# Side-chain swaps in a minibinder against a glutathione transferase

The target was a glutathione transferase from leotiomyceta.

Target sequence: MSSIKLITLHAHSSGPNPWKVVIILEELKLPYTLVHETFSSIKSAPYTDINPNGRVPAIHDPNTGLTLWESGAIIEYLVESYDIEQKISHGLQSPQKWLEKQYLYFQVSGQGPYFGQYTWFARFHHEQLPSAKERYLNEIKRVIGVLNKILEGRNYLVGEKATYADLSFITWALIGQNAVESAGVDLEKEAPNYTGWIKRLLDRPAVKKALEEKEKASSTPTH

Starting binder sequence: MERRFTREEFRAVRALLRALLRAVRASIRRRSDDGDDDDSDSEDLGWLKMFIEYLIDQLDEFLRDGGDDDEEDDLQKLVERAFEQIKK

Folding the sequences together gives this model.
């Protein structure tokens, strides 16, 4: 139906979590608009009235009246509400939905936060703490290894097509790949199932468009 | 170096960082327009942009509200780190 109203997404151009949601919006061909947030704006009103945890993303969907935060919850909401043709899911009646949720929760709890801690100590923390960087770099390697093993003999995490579970890993996967390759790891050699999987996901038109929009947003003045 | 920046110096650093942020954003636009997709260089610029944005926000907060000695010490170190990264 061509009357779907614009979904508002609160984002930061550099943060990976809002762009997980943009990928889903593009895959579902949903109309949306971005509201830019800064490191300081997310810590205070009015933004904290929307998301008291003070993080991005958050959405407002005028089609349903829902305001929602947590990127995993937003992804599930968008898929359940709008993926009628099951383009990126197996549907609510399929038992495979629980495997999709399993991997989404793995992404939300095990990939994003730990890759984020590496990023913090490598790039933002006010002092160099080599043992902290090493701890989180090793966790990046471990998570990649787990995914590589899961993907042995398969193209996607659940069934025979990409789902929101696969797509949720992309933006943090790019960060993790940069981290381990900068440390001298040859991922194509060490984790070929994983690298093949990421390449397949990156080849999707909706993913390409979302990452192009991220790059455009990164070059736009916001102060 | 055990040098501590004054509040006036923090204001000057913030102004410099705002100018640098504009240049970094312009550089990101030029690379995107040229279609030169060297992911390593593009990602490094993206991280530099995000770090500068973070530092500007930390300076804004400190200059507006002040901070305790630990918060000021952390900001002093962060500014020093920023100058080391700019030299690269």
């Amino acid at each position: 139906m061509s009357s779907i109203k614009l979904i508002t997404l609160h984002a930061h151009s550099s943060g990976p979590n809002p762009w997980k949601v943009v990928i889903i919006l593009e895959e579902l061909k949903l109309p949306y608009t971005l509201v830019h947030e800064t490191f300081s704006s997310i810590k205070s009103a009015p933004y904290t009235d929307i998301n008291p945890n003070g993080r991005v993303p958050a959405i407002h969907d005028p089609n349903t009246g829902l305001t929602l935060w947590e990127s995993g919850a937003i992804i599930e909401y968008l898929v359940e509400s709008y993926d009628i043709e099951q383009k990126i899911s197996h549907g609510l009646q399929s038992p495979q939905k629980w495997l999709e949720k399993q991997y989404l929760y793995f992404q939300v709890s095990g990939q994003g936060p730990y890759f984020g801690q590496y990023t913090w100590f490598a790039r933002f923390h006010h002092e160099q703490l080599p043992s902290a960087k090493e701890r989180y770099l090793n966790e990046i390697k471990r998570v990649i290894g787990v995914l590589n093993k899961i993907l042995e003999g398969r193209n996607y995490l659940v069934g025979e097509k990409a789902t929101y579970a696969d797509l949720s890993f992309i933006t943090w996967a790019l960060i993790g790949q940069n981290a381990v390759e900068s440390a001298g790891v040859d991922l194509e050699k060490e984790a070929p199932n994983y690298t093949g999987w990421i390449k397949r996901l990156l080849d999707r038109p909706a993913v390409k468009k979302a990452l192009e929009e991220k790059e455009k947003a990164s070059s736009t003045p916001t102060h | 170096m055990e040098r501590r920046f004054t509040r006036e110096e923090f204001r000057a650093v913030r102004a410099l960082l705002r100018a640098l942020l504009r240049a970094v954003r312009a550089s990101i636009r030029r690379r995107s327009d040229d279609g030169d997709d060297d992911d390593s260089d593009s990602e490094d610029l993206g991280w530099l942009k995000m770090f500068i944005e973070y530092l500007i926000d930390q300076l804004d907060e400190f200059l507006r509200d002040g901070g305790d000695d630990d918060e000021e010490d952390d900001l002093q170190k962060l500014v020093e780190r920023a100058f080391e990264q700019i030299k690269k």

All structures and outcomes here were predicted by computation, and none was confirmed by experiment.

## 1. Glu43Ser/Arg81Thr

The Glu43Ser/Arg81Thr mutant was predicted to bind worse than the starting design, which remained the baseline. On binder helix 2, Glu43 had hydrogen-bonded to target Asn178; on helix 3, Arg81 had bonded to the backbone of target Ala122 and His125. The shorter replacements probably lacked that reach, although the mutant could not be placed reliably.

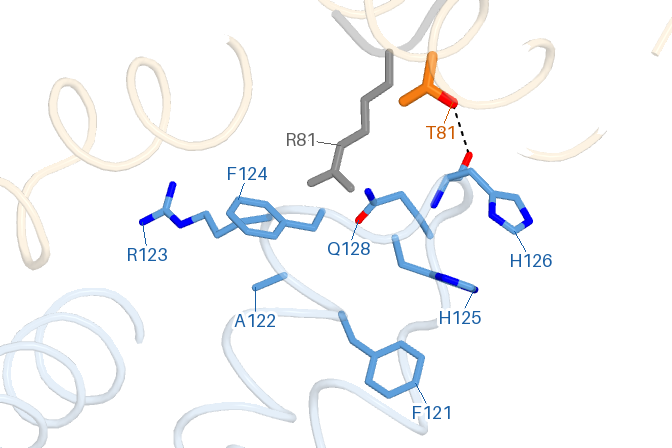
Binder Arg81Thr near target Ala122, Arg123 and His125, with the old side chain gray, the new one orange and target residues blue. In every panel, a dashed line is a polar contact in that particular model; the text follows the consensus of the predictions, so the two can differ.

## 2. Glu43Ile/Asp74Asn

With Glu43Ile/Asp74Asn, the modelled interface improved greatly, making this the baseline. Ile43 gave up the hydrogen bond to target Asn178 but lay against both that residue and Leu174, a natural partner for a hydrocarbon side chain. Binder Ser40 and Asp44 now bonded to Asn178 instead. Asn74, on helix 3, kept aspartate's bond to target His126. The contacts suggested a larger role for Ile43, but neither swap was tested alone.

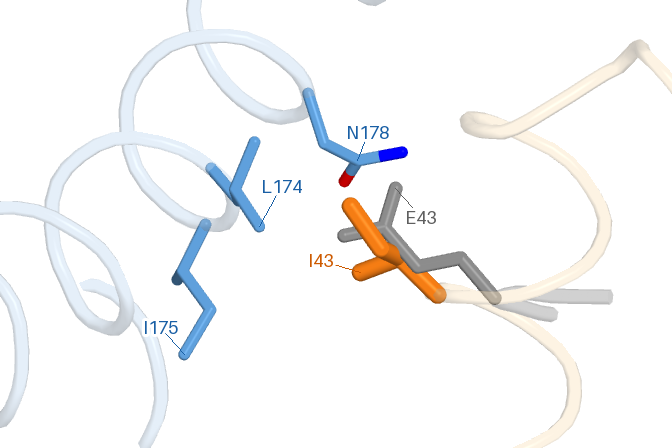
Binder Glu43Ile with target Leu174, Ile175 and Asn178.

## 3. Arg25Leu/Tyr54Ile

Predicted affinity fell sharply for Arg25Leu/Tyr54Ile, and no dependable complex emerged. Arg25, on helix 1, had rested against target Ser219 and Pro221. Tyr54, on helix 2, had met the target's aromatic cluster of Phe39, Trp120 and Phe124, where isoleucine may have been a poor substitute for a broad, flat ring.

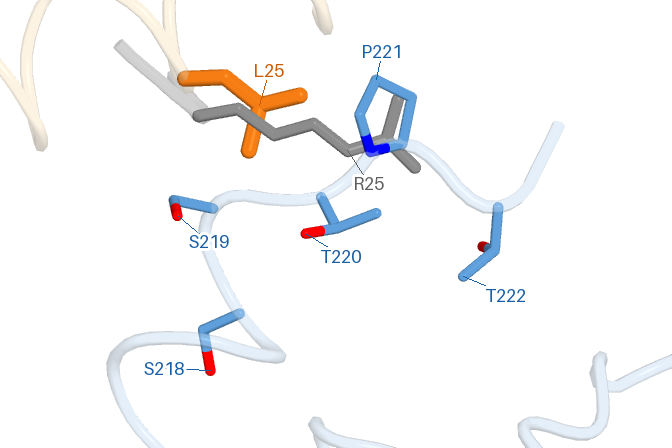
Binder Arg25Leu beside target residues Ser218 through Thr222.

## 4. Lys49Glu/Asp57Ala

Lys49Glu/Asp57Ala was expected to reduce affinity. On helix 2, Glu49 replaced lysine's hydrogen bond to target Ser13 with bonds to Ser14 and Ser218. Asp57 had formed a salt bridge with target Lys43 and a hydrogen bond to the backbone of target Ser40. Alanine could make neither and only grazed the surface, a plausible source of the decline.

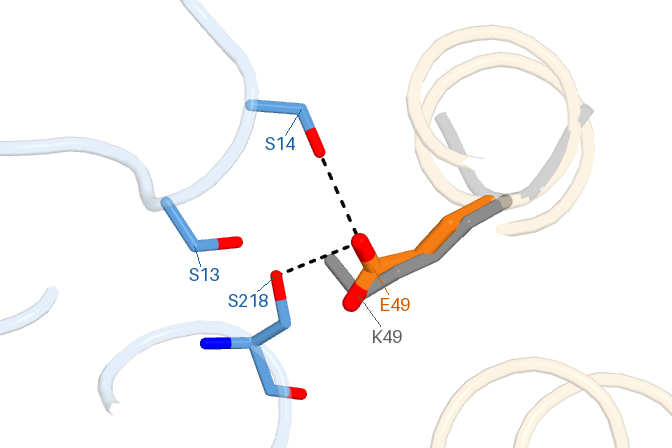
Binder Lys49Glu with target Ser13, Ser14 and Ser218.

## 5. Ile28Thr/Asp44Gln

By the model, Ile28Thr/Asp44Gln was less likely to bind. The smaller Thr28, on helix 1, still touched target Ser219 but lost Ser218. On helix 2, neutral Gln44 retained a bond to target Asn178 but turned the salt bridge with target Arg123 into an ordinary hydrogen bond. Either loss could have mattered.

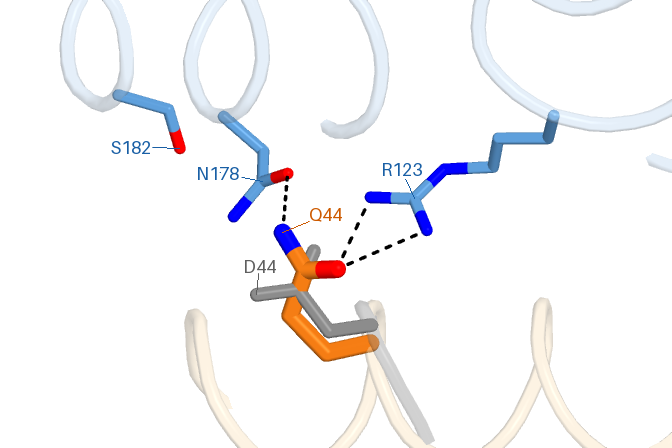
Binder Asp44Gln with target Arg123, Asn178 and Ser182.

## 6. Arg25Gln/Asn74Gln

Arg25Gln/Asn74Gln left predicted affinity essentially unchanged, and the baseline stood. Gln25 traded contact with target Pro221 for a hydrogen bond to the Thr220 backbone. Gln74 stayed against target His126 without bonding to it. Neither the charge at 25 nor that bond appeared essential.

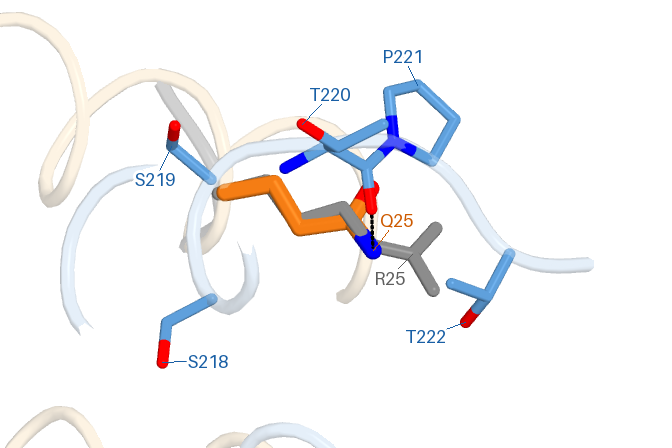
Binder Arg25Gln beside target residues Ser218 through Thr222.

## 7. Ile43Ser/Asp57Met

The modelled interface deteriorated badly with Ile43Ser/Asp57Met. Ser43 made no lasting contact where isoleucine had covered target Leu174 and Asn178. Met57 lay along target Phe39, Ser40 and Lys43 but could not form a salt bridge. The neighbourhood also shifted: binder Ser40 released target Asn178, while binder Asp39 reached target Leu174 and Lys214.

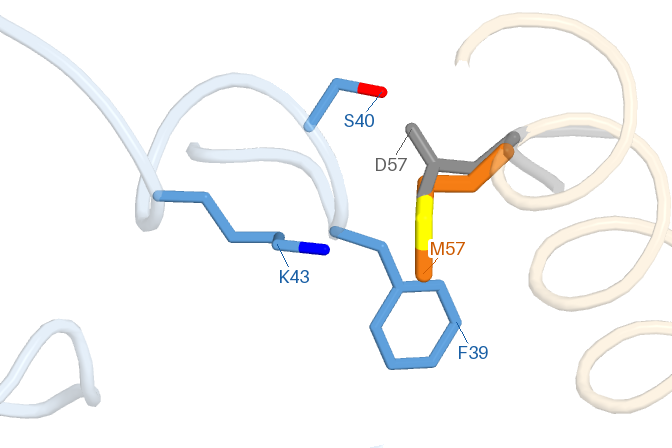
Binder Asp57Met with target Phe39, Ser40 and Lys43.

## 8. Glu53Ile/Asp57His

Glu53Ile/Asp57His was predicted to bind much worse. Both new helix 2 side chains still touched target Phe39, but Ile53 lost the hydrogen bond to target His12, and His57 lost the links to target Lys43 and the Ser40 backbone. Simple contact apparently could not replace the polar interactions of the two carboxylates.

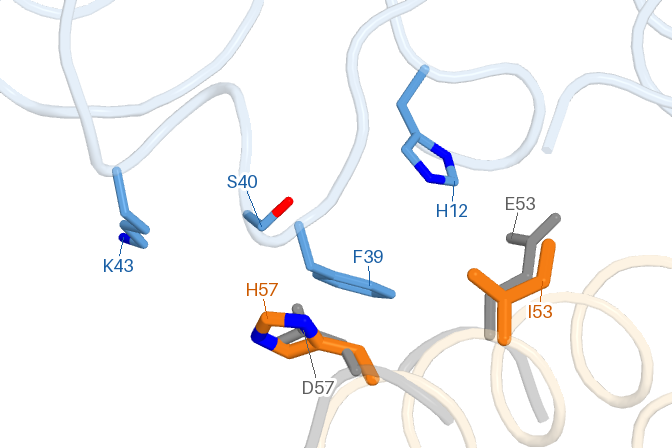
Binder Asp57His and Glu53Ile with target His12, Phe39, Ser40 and Lys43.

## 9. Arg29Asn/Asp57Lys

Arg29Asn/Asp57Lys was expected to reduce affinity severely, and its position on the target was uncertain. Arg29, on helix 1, had bonded to the backbone of target Ser219. Lys57 put a positive charge where aspartate had paired with target Lys43, so repulsion may have contributed.

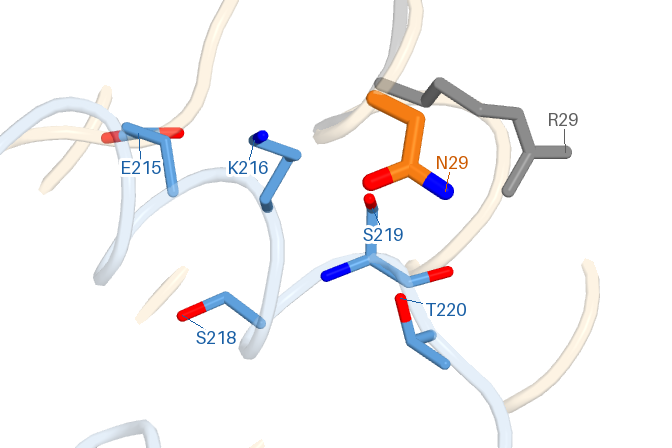
Binder Arg29Asn, laid onto the earlier design's pose, near target Glu215, Ser218 and Ser219.

## 10. Gln58Tyr/Asn74Leu

Predicted affinity fell with Gln58Tyr/Asn74Leu. Gln58, on helix 2, had only brushed target Lys43, and tyrosine found no stable partner. Leu74 touched target His126 without a hydrogen bond, but so had the tolerated Gln74. Indirect changes may have counted for more: binder Asp57 lost its salt bridge, and binder Tyr54 left target Trp120.

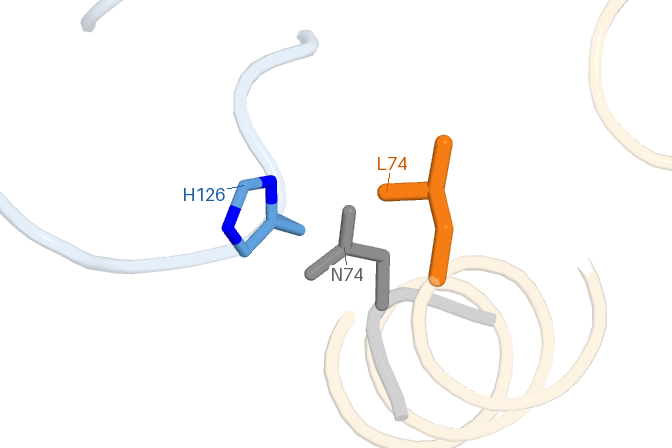
Binder Asn74Leu with target His126.

## 11. Met50Ile/Glu61Lys

Met50Ile/Glu61Lys was far less likely to bind, by the model, which found no convincing placement. Met50, in the middle of helix 2, had spanned target His12, Ser14, Phe39 and Phe124, perhaps too wide a space for the shorter, branched isoleucine. Further along the helix, Lys61 reversed a charge that had paired with target Lys43.

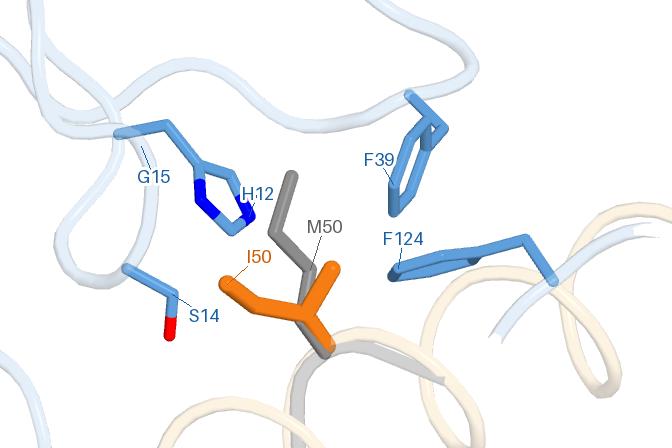
Binder Met50Ile, laid onto the earlier design's pose, with target His12, Ser14, Phe39 and Phe124.

## 12. Asp37Ile/Tyr54Phe

Asp37Ile/Tyr54Phe was expected to enhance affinity and became the baseline. In the loop before helix 2, Asp37 had lacked a steady partner, whereas Ile37 settled against target Leu211, Glu212 and Glu215. The swap added nonpolar contact and removed a negative charge near two glutamates, both plausible benefits. Phe54 kept all of tyrosine's aromatic neighbours, suggesting that the hydroxyl was dispensable.

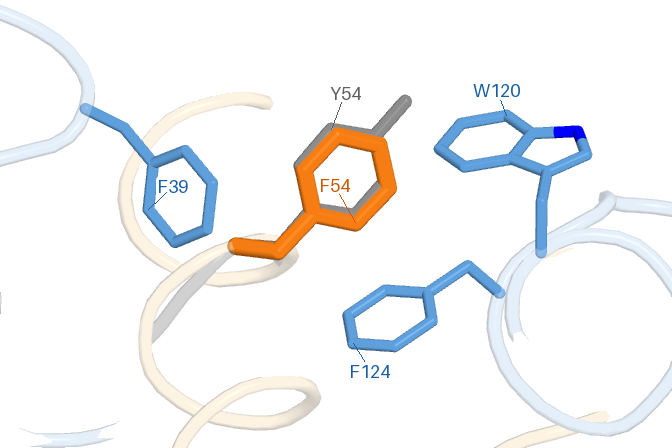
Binder Tyr54Phe with target Phe39, Trp120 and Phe124.

## 13. Ile43His/Lys77Gln

For Ile43His/Lys77Gln, predicted affinity dropped steeply. Like serine before it, His43 failed to hold target Leu174 and Asn178, and binder Ile37 also lost target Leu211. On helix 3, Gln77 exchanged the salt bridge with target Glu127 for a hydrogen bond to His126. The repeated loss of contact at 43 suggested a preference for an aliphatic side chain there.

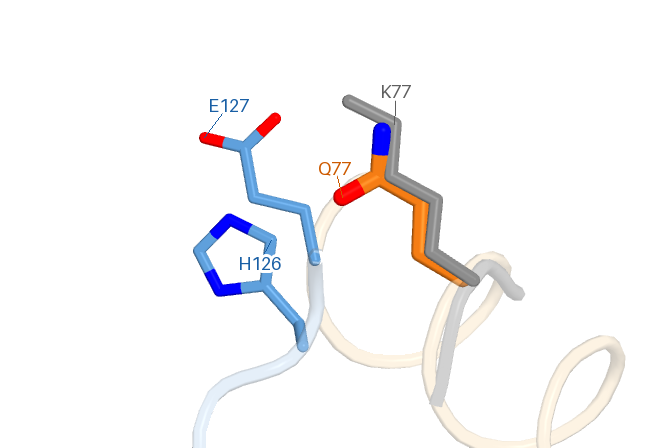
Binder Lys77Gln with target His126 and Glu127.

## 14. Asp38Val/Trp47Leu

The Asp38Val/Trp47Leu mutant was predicted to bind better and was carried forward. In the loop, Val38 nestled against target Leu174, which aspartate had scarcely reached. On helix 2, Trp47 had touched target Pro16, Thr119, Arg123, Phe124 and Ile175; leucine kept only Arg123, while binder Ile43 picked up Ile175. A better nonpolar fit around Leu174 and Ile175 may have outweighed the lost contacts, but the swaps were not separated.

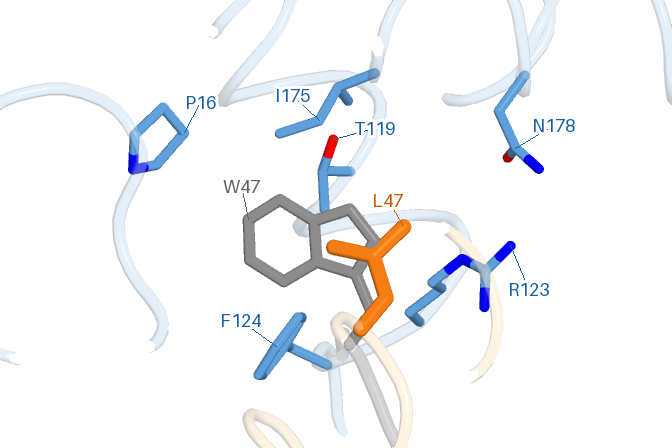
Binder Trp47Leu with target Pro16, Thr119, Arg123, Phe124 and Ile175.

## 15. Arg29Lys/Met50Arg

Arg29Lys/Met50Arg made the modelled interface deteriorate greatly, leaving no trustworthy arrangement. Lysine preserved the charge of Arg29, which had leaned on target Ser219. Arg50 was the more drastic swap, since it would bring a charge beside target Phe39 and Phe124, where shedding water could be costly.

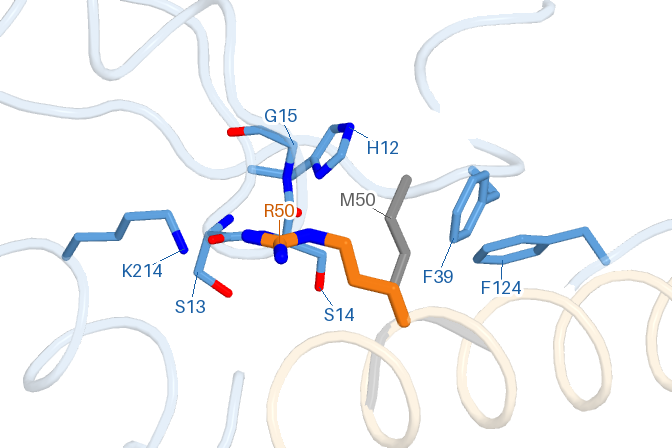
Binder Met50Arg, laid onto the earlier design's pose, with target Ser14, Phe39, Phe124 and Lys214.

## 16. Met50Gly/Asn74Leu

The model rated Met50Gly/Asn74Leu much less likely to bind and could not settle its orientation. Glycine removed the side chain that had met target Ser14, Phe39 and Phe124, and it also tends to destabilize helices. Leu74, unable to hydrogen-bond to target His126, had appeared in another unfavorable mutant and may have shared the responsibility.

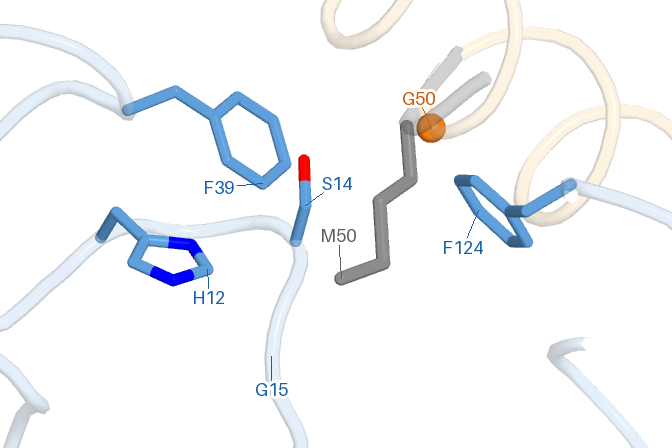
Binder Met50Gly, laid onto the earlier design's pose, with target Ser14, Phe39 and Phe124.

## 17. Arg29Gly/Met50Trp

Predicted affinity held about level with Arg29Gly/Met50Trp, so the baseline was retained. Trp50 kept methionine's partners and added target Gly15 and Pro16, consistent with a site suited to long or broad nonpolar side chains. Gly29 hardly touched target Ser219. Either Arg29 contributed little, or the two swaps offset each other.

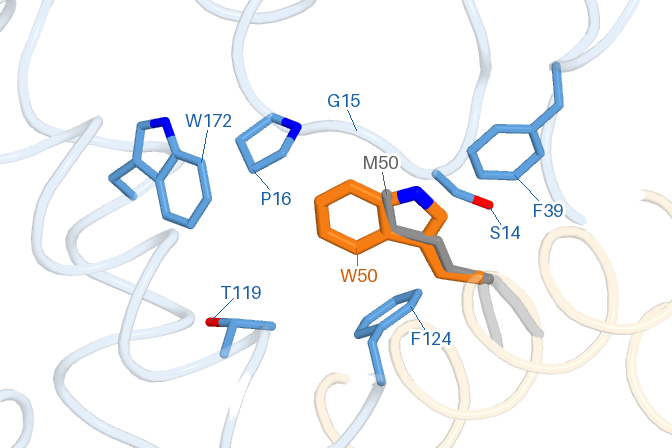
Binder Met50Trp with target Ser14, Gly15, Pro16, Phe39 and Phe124.

## 18. Lys77Ala/Arg81Lys

Lys77Ala/Arg81Lys was predicted to bind about as well as the baseline and was not adopted. Ala77 still touched target His126 but lost the Glu127 salt bridge, which therefore seemed expendable and pointed further to His43 as the problem in mutant 13. Lys81 remained against target Arg123 and bonded to the His125 backbone, losing only the bond to Ala122.

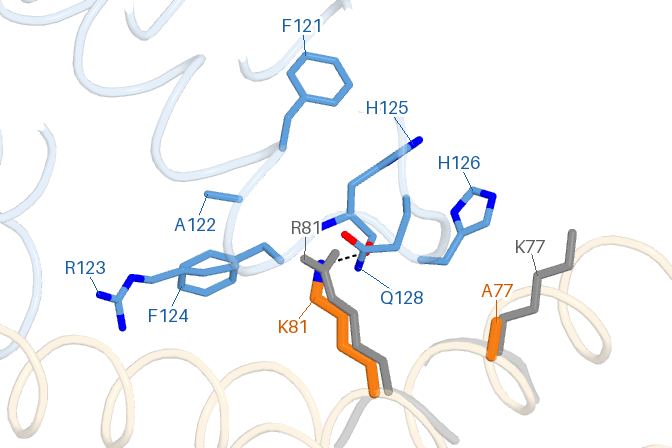
Binder Arg81Lys and Lys77Ala with target Ala122, Arg123, His125 and His126.

## The resulting design and the target's preferences

The best design was mutant 14, which carried Asp37Ile/Asp38Val/Glu43Ile/Trp47Leu/Tyr54Phe/Asp74Asn. It was predicted to bind far better than the starting design, with a confidently modelled interface.

Final binder sequence: MERRFTREEFRAVRALLRALLRAVRASIRRRSDDGDIVDSDSIDLGLLKMFIEFLIDQLDEFLRDGGDDDEEDNLQKLVERAFEQIKK

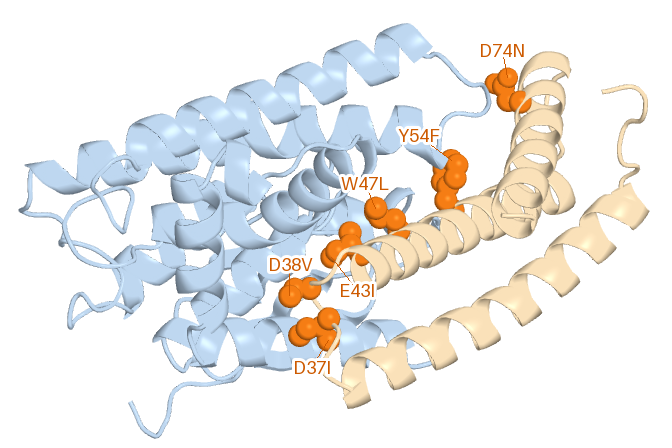
The whole final complex, with the target pale blue, the binder pale orange and side chains that differ from the start as orange spheres.

Because swaps came in pairs, preferences at single positions remained inferences. The predictions favored two nonpolar groups on binder helix 2 and the preceding loop. Aliphatic residues at binder positions 37, 38 and 43 covered target Leu211, Leu174 and Ile175, with leucine sufficient at 47. Methionine or tryptophan at 50 and an aromatic ring at 54 faced target Phe39 and Phe124.

Around these groups, the predictions favored keeping the polar partners: binder Asp57 and Glu61 for target Lys43, binder Asp44 for target Arg123, and binder Ser40 and Asp44 for target Asn178. Binder Ile28, Lys49 and Glu53 were also best left in place. The edges were more permissive, accepting glutamine at binder positions 25 and 74, alanine at 77 and lysine at 81.

The predictions argued against serine or histidine at binder position 43, short or charged residues at 50, loss of the ring at 54, and leucine at 74. They also disfavored removing or reversing the negative charges facing target Lys43: every mutant that did so was predicted to bind worse.